User: What chemical problem does a binder face on this DUF971 domain-containing protein from Actinomycetota?

Target: MQSEFHRDGTLRITMSSPHEPSHEPATIDLERDVGLTIVWDDDTVSRFGLEELRVNCPCAECRGLRDQGAAVWPKPTSQQPLRAEGAELVGAWGVSLRWNDGHSTGIYAWDVLRAWGER

Starting minibinder, 92 residues: GRIRFTRKEMKEYFSNEESFDKSVDKFGDNLILDLKFIKEKGYGYTDEEIEIFEELIELYKTDREAFKKMFREYGSEDEFIERLLDYLEERR

The predicted pose of the binder on its target:
């Protein structure tokens, strides 16, 4: 349940369709000053910069800010440069990131990160 | 500074009860915060979406063990939410 929950509930409905198996991470590697690297179970690699992850944080607050055309990061009080201060696994399907601006409410699902890396 | 999880470490984290309780609390507490922000800031969520948040939060607060069991059994957020909503509908 992330801020990417669609208004019409499309995510609930579409996930029951026949489809290829979802890919899972084989490794997840967060460099606090650099970014996130995921090696997937099919040996492909996705890389994400810190600002990319922070600006696209999926939580309800950040989604709301983007929808209104407001800046997600930096804010006037934001420490720079951006750093990731921590990461915690959420269930078997995602990771939560904590940032040096105090923000920590985003949960990045594997299928979302996989899709981002493919685009 | 670097934080790294391998598949083995991720499985160990998921299997450890203390770590898993932390994941359950993180998800549940985020539902509460998300709903608070949605209501306070007037973000463009539908009434149906808000009711879903309210139902999930109610289960989290009143039957955390059922919430946790379903959270453990499902391997994606979408599957978890769908099955949890089915569970709540069956209780009616």
């Amino acid at each position: 349940m992330q801020s990417e929950f669609h208004r019409d509930g499309t995510l609930r409905i579409t996930m029951s369709s026949p489809h290829e198996p979802s890919h899972e991470p084989a490794t997840i590697d967060l460099e606090r000053d650099v970014g996130l690297t995921i090696v997937w179970d099919d040996d492909t690699v996705s890389r994400f910069g810190l600002e990319e992850l922070r600006v696209n944080c999926p939580c309800a607050e950040c989604r709301g800010l983007r929808d209104q055309g407001a800046a997600v990061w930096p804010k006037p009080t934001s420490q720079q440069p951006l750093r990731a201060e921590g990461a915690e696994l959420v269930g078997a399907w995602g990771v939560s990131l904590r940032w040096n601006d105090g923000h920590s409410t985003g949960i990045y699902a594997w299928d979302v990160l996989r899709a981002w890396g493919e685009r | 500074g670097r934080i790294r999880f391998t598949r083995k470490e991720m499985k160990e984290y998921f299997s450890n009860e203390e770590s898993f309780d932390k994941s359950v609390d993180k998800f549940g507490d985020n539902l509460i915060l998300d709903l608070k922000f949605i209501k306070e800031k007037g973000y463009g969520y539908t009434d149906e979406e808000i009711e879903i948040f309210e139902e999930l939060i109610e289960l989290y607060k009143t039957d955390r063990e059922a919430f946790k069991k379903m959270f453990r059994e499902y391997g994606s957020e979408d599957e978890f939410i769908e099955r949890l909503l089915d569970y709540l509908e069956e209780r009616r």

Reply: The site mixes an exposed strand edge, nonpolar patches and charged side chains. A binder has to pair with the backbone and cover the greasy surface without stranding polar groups away from water.

The starting binder lays a short strand along target residues 26 to 32, with backbone hydrogen bonds from G1, I3, F5 and R7. Its helices cover the target's L89 to W93 stretch and reach across to target A60, E61 and R63. All structures and effects here come from computer prediction, and none has been confirmed by experiment.

User: What does E49F, in the binder's third helix, do?

Reply: Computed binding is essentially unchanged, so the starting sequence remains the working design. The glutamate only grazes target H6 and R7, while the phenylalanine rests against target F5 and G9. The pose also shifts and binder Y43 loses target E61, which may offset the new packing.

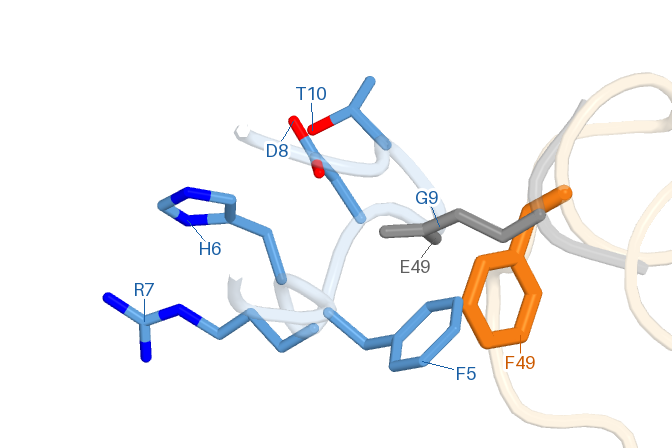
E49F beside target F5, H6, R7 and G9, with the old side chain in gray, the new one in orange and target residues in blue. Only one of the repeated predictions is pictured each time, with dashes for its possible hydrogen bonds; a bond that most other predictions lack is treated as absent in the text.

User: And E77Q, in the fifth helix?

Reply: It brings no predicted gain or loss and is set aside. Glutamate and glutamine both lean on target W93, so the charge seems to matter little. In a shifted pose, binder F37 gains target A60 and binder E82 gains target M15, while binder Y43 loses target E61.

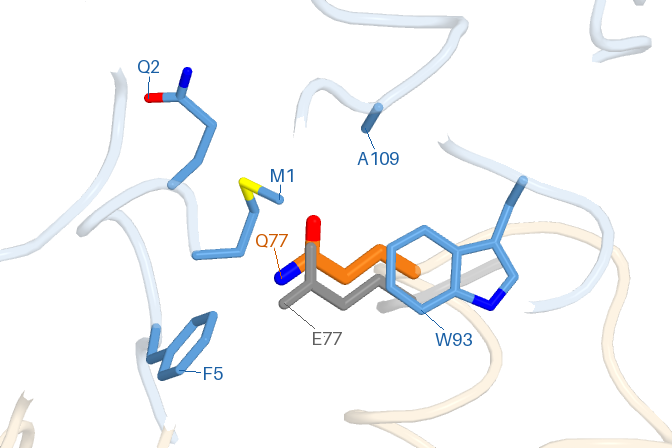
E77Q with target F5, W93 and A109.

User: What about R2K on the binder's strand?

Reply: Computed binding stays level, and the mutation is not kept. Arginine forms salt bridges with target D29 and E31; lysine touches both but bridges only to D29. The pose moves, bringing binder R4 against target T27 and binder I81 against target L11. The E31 bridge appears dispensable.

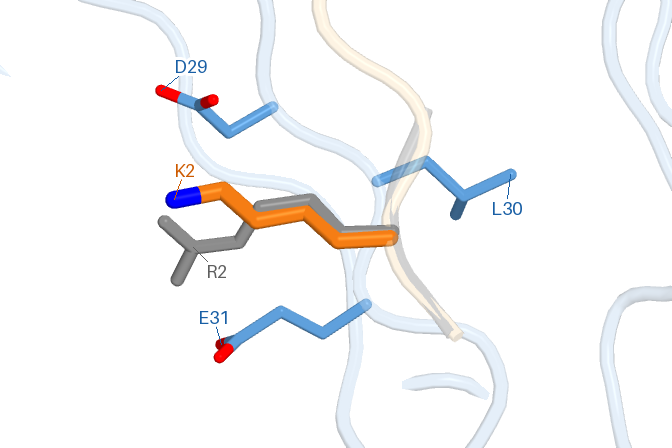
R2K facing target D29, L30 and E31.

User: How does R7M fare, at the start of the first helix?

Reply: It is predicted to leave the complex about as stable, so the working design stands. The salt bridge to target E24 disappears, but methionine keeps the backbone hydrogen bond to target A26 and rests against that residue. Salt bridges near solvent often contribute little, since water already satisfies both charges.

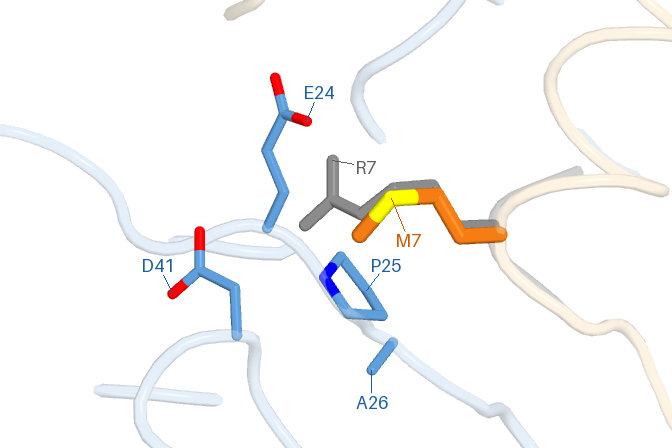
R7M near target E24, P25 and A26.

User: What happens with F14L, further along that helix?

Reply: F14L is predicted to stabilize the complex, and this candidate becomes the working design. Phenylalanine lies against target G91 and A92, whereas leucine contacts only A92. Binder Y13 gains a hydrogen bond to the G91 backbone and binder E49 a salt bridge with target R63, though binder S23 loses its bond to the target L89 backbone. The smaller side chain may let its neighbors settle around the target loop.

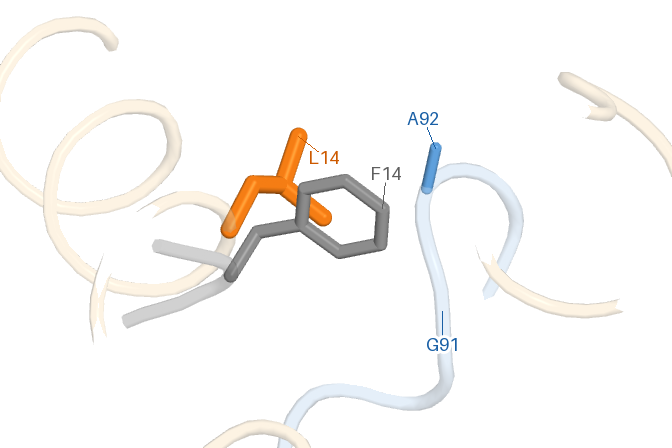
F14L beside target G91 and A92.

User: And F71L, in the fourth helix?

Reply: Computed binding goes up, so L71 joins L14 in the working design. Phenylalanine touches target V90, G91 and W93. Leucine gives up V90, keeps the others and makes a backbone hydrogen bond with target A92. Removing the ring plausibly lets the main chains approach while preserving nonpolar contact.

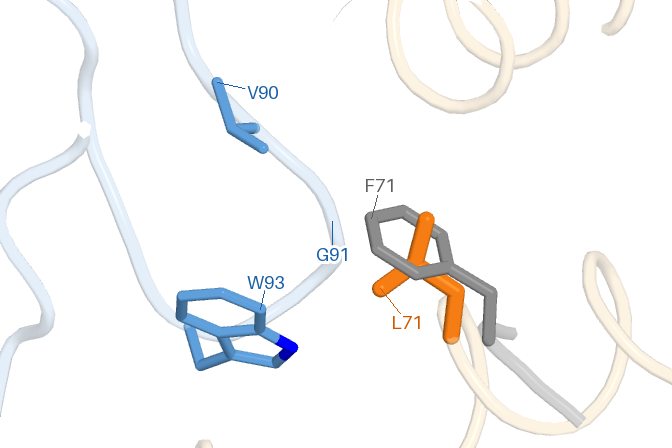
F71L against target V90, G91 and W93.

User: What does F20Y do in the second helix?

Reply: It gives a predicted loss and is dropped. Phenylalanine sits against target G91, which tyrosine hardly reaches. Binder L14 picks up G91, but binder L71 loses its backbone bond to target A92, and binder R7 and Y45 lose packing with target A26 and A60, respectively. The added hydroxyl may be hard to accommodate here.

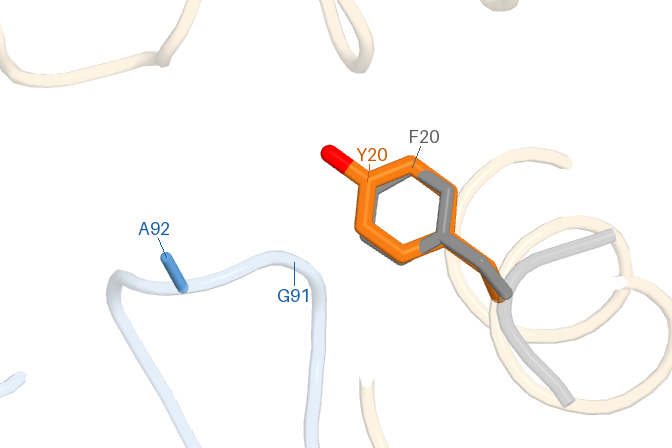
F20Y near target G91 and A92.

User: How about L71G?

Reply: Computed binding goes down, and leucine stays. Glycine merely brushes target A92, losing the backbone bond and the packing with target G91 and W93. Target V90 trades binder F27 for S23, and target R63 trades its salt bridge with binder E49 for a hydrogen bond with Y45. Taken together, phenylalanine, leucine and glycine suggest that this position suits a medium nonpolar side chain, enough to fill the space without crowding it.

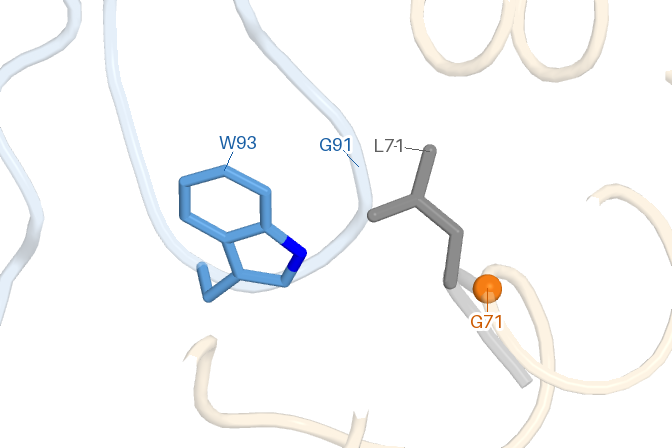
L71G with target G91 and W93.

User: What if R2V and E77Y come together?

Reply: The pair yields a predicted gain, and both mutations enter the working design. Valine gives up arginine's salt bridge to target D29 and only skims the target strand. Where glutamate touched just target W93, tyrosine also reaches target L11 and A109. Binder D78 gains a hydrogen bond to target D111 involving backbone, although their negative charges lie close. Broader nonpolar coverage by tyrosine is a plausible explanation, but neither mutation is tested alone.

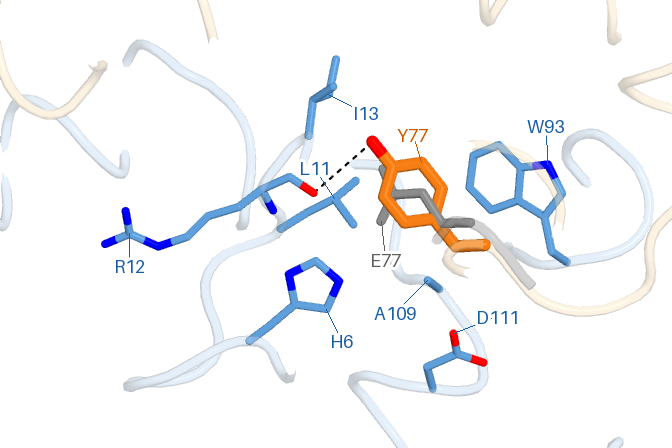
E77Y among target L11, I13, W93, A109 and D111.

User: What is the effect of F27L, in the second helix?

Reply: It is predicted to destabilize the complex substantially, so it is discarded. Phenylalanine spans target V90 and W93, while leucine keeps only W93. The broad ring seems necessary to cover both. The same substitution helps at binder positions 14 and 71, so its value depends on the local shape.

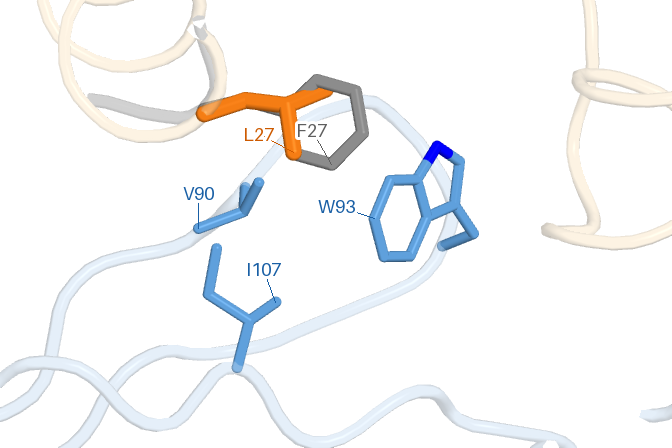
F27L beside target V90, W93 and I107.

User: And F5M on the strand, with G75K in a loop?

Reply: Computed binding falls sharply, and neither mutation is kept. Methionine preserves the backbone bond to target I28 and the contact with target L89, but loses phenylalanine's packing with target I28 and A87. Lysine, like glycine, has only glancing contacts near target E24, A92 and W93. Binder Y13 also loses its bonds to the target L89 and G91 backbone, despite some new contacts elsewhere. Poorer filling at position 5 or a disturbed loop could be responsible; this candidate cannot separate them.

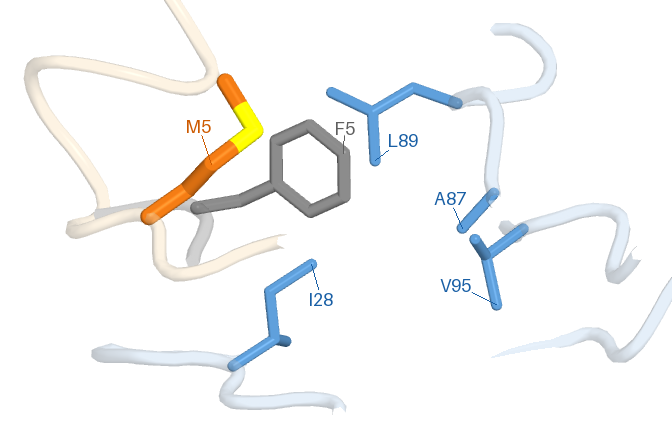
F5M with target I28, A87, L89 and V95.

User: How does I38Y turn out, in the second helix?

Reply: The result is a predicted loss, so isoleucine remains. Both side chains contact target A60, and tyrosine adds a hydrogen bond to target R63. The contacts do not explain the loss, but they show that an extra hydrogen bond need not improve a design.

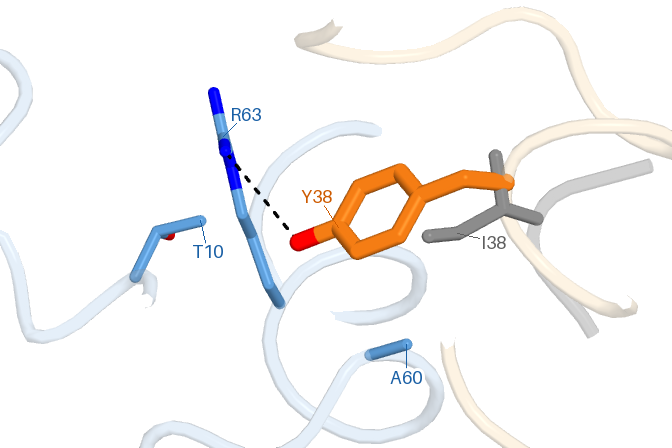
I38Y near target T10, A60 and R63.

User: What about I52V in the third helix?

Reply: Computed binding holds steady, and the working design keeps isoleucine. Either residue lies against target I13, so this contact apparently tolerates the removal of a methylene group.

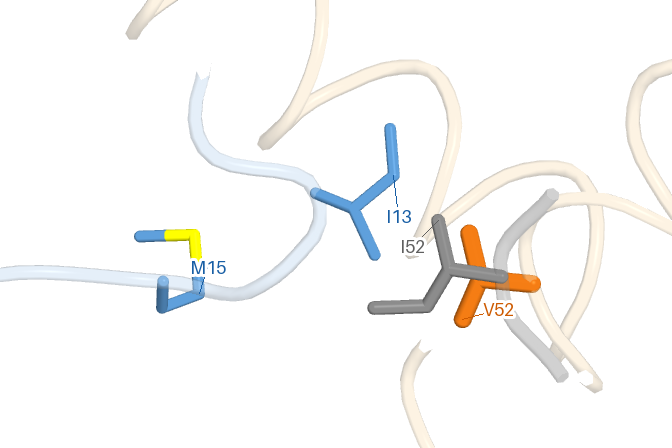
I52V beside target I13 and M15.

User: Does the charge reversal R83E, in the fifth helix, matter?

Reply: It is predicted to be neutral and is not adopted. Neither arginine nor glutamate makes a lasting contact with the target, which probably explains the indifference to charge.

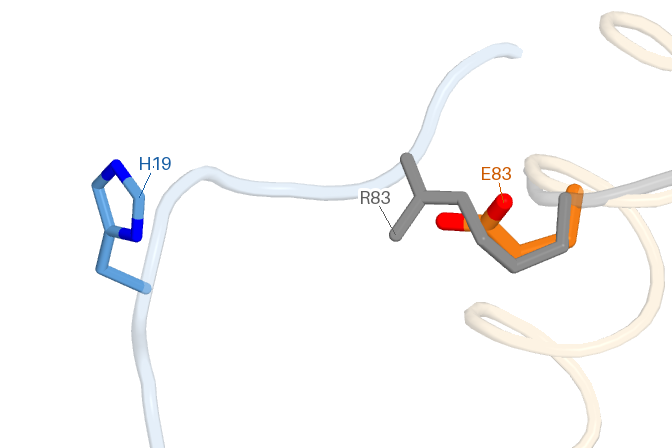
R83E with target H19.

User: What do L56W, in the third helix, and G75P do together?

Reply: They are predicted to destabilize the complex, and both are left behind. Leucine lightly touches target I13, while tryptophan finds no consistent partner. Proline retains glycine's faint contacts with target E24, A92, W93 and W110. A bulky ring could disturb the binder's helices, or proline could strain the loop, but the contacts do not settle the cause.

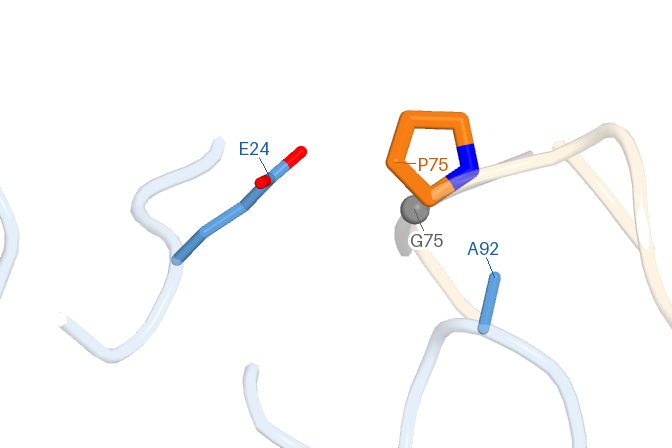
G75P near target E24 and A92.

User: And V2K combined with E82R, in the fifth helix?

Reply: Computed binding scarcely moves, so the working design is unchanged. Lysine replaces valine's slight contacts with packing against target D29 and E31 and a salt bridge to D29. At position 82, glutamate skirts target S16, S17 and H19, whereas arginine rests on target M15. Unless the effects cancel, neither added charge matters much.

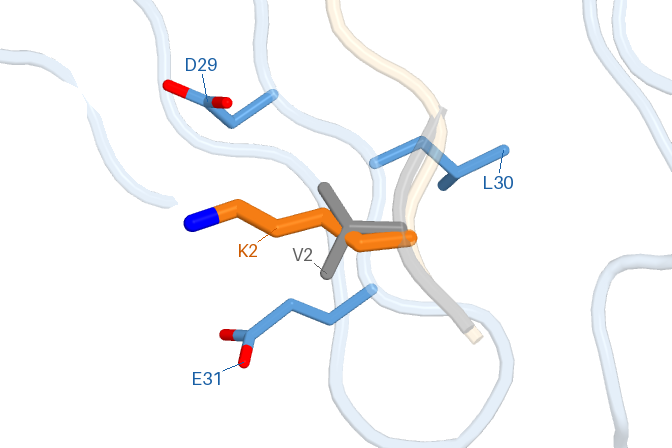
V2K facing target D29, L30 and E31.

User: What does F20Y do now that the binder carries V2 and Y77?

Reply: Computed binding goes down again, and phenylalanine stays. As before, its contact with target G91 fades with tyrosine, even though binder S23 now gains a hydrogen bond to the target L89 backbone. The same result in both backgrounds supports a preference for the unsubstituted ring.

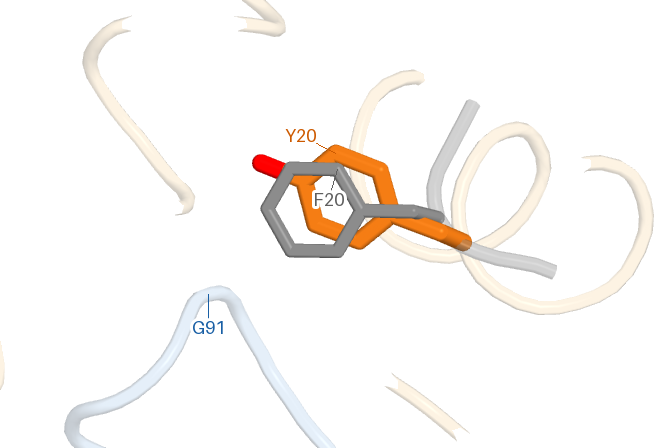
F20Y beside target G91.

User: Which design comes out best overall?

Reply: The one carrying R2V, F14L, F71L and E77Y. It shows a large predicted gain over the start, and its interface is modelled with confidence.

Final sequence: GVIRFTRKEMKEYLSNEESFDKSVDKFGDNLILDLKFIKEKGYGYTDEEIEIFEELIELYKTDREAFKKMLREYGSYDEFIERLLDYLEERR

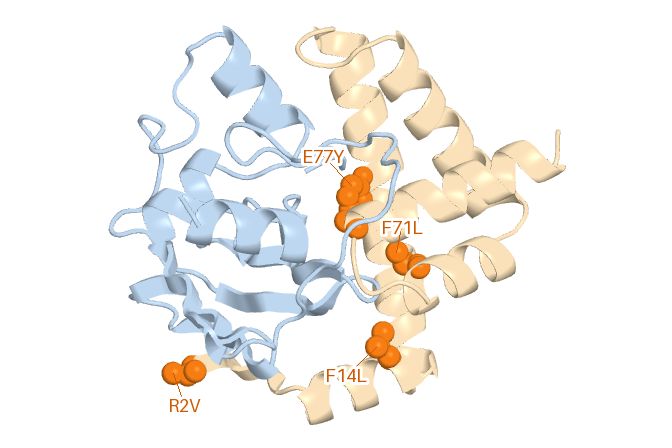
The whole final complex, with the target in pale blue, the binder in pale orange and side chains that differ from the start as orange spheres.

User: So what does this target want from a binder?

Reply: The predictions favor closely fitted nonpolar side chains around target L89 to W93. On the binder, that means phenylalanine at 27 to span target V90 and W93, phenylalanine at 20 against target G91, and leucine at 14 and 71, which seems to leave room for hydrogen bonds to the target loop's backbone. Binder Y13 supplies such bonds, as does the main chain of L71. Tyrosine at 77 covers target L11, W93 and A109, though its gain is seen only alongside R2V.

The binder's strand stays paired with the target's edge, with I3 and F5 providing nonpolar packing, and isoleucine is preferred to tyrosine at 38, against target A60. Charge appears to matter little at binder positions 2, 7 and 83, and position 52 accepts valine or isoleucine.

The predictions argue against shrinking F27, stripping the side chain from 71, and placing tyrosine at 20 or 38. They also disfavor F5M with G75K and L56W with G75P, so keeping F5, L56 and G75 is the cautious choice. Overall, they favor a good fit around the target's W93 loop over additional surface salt bridges.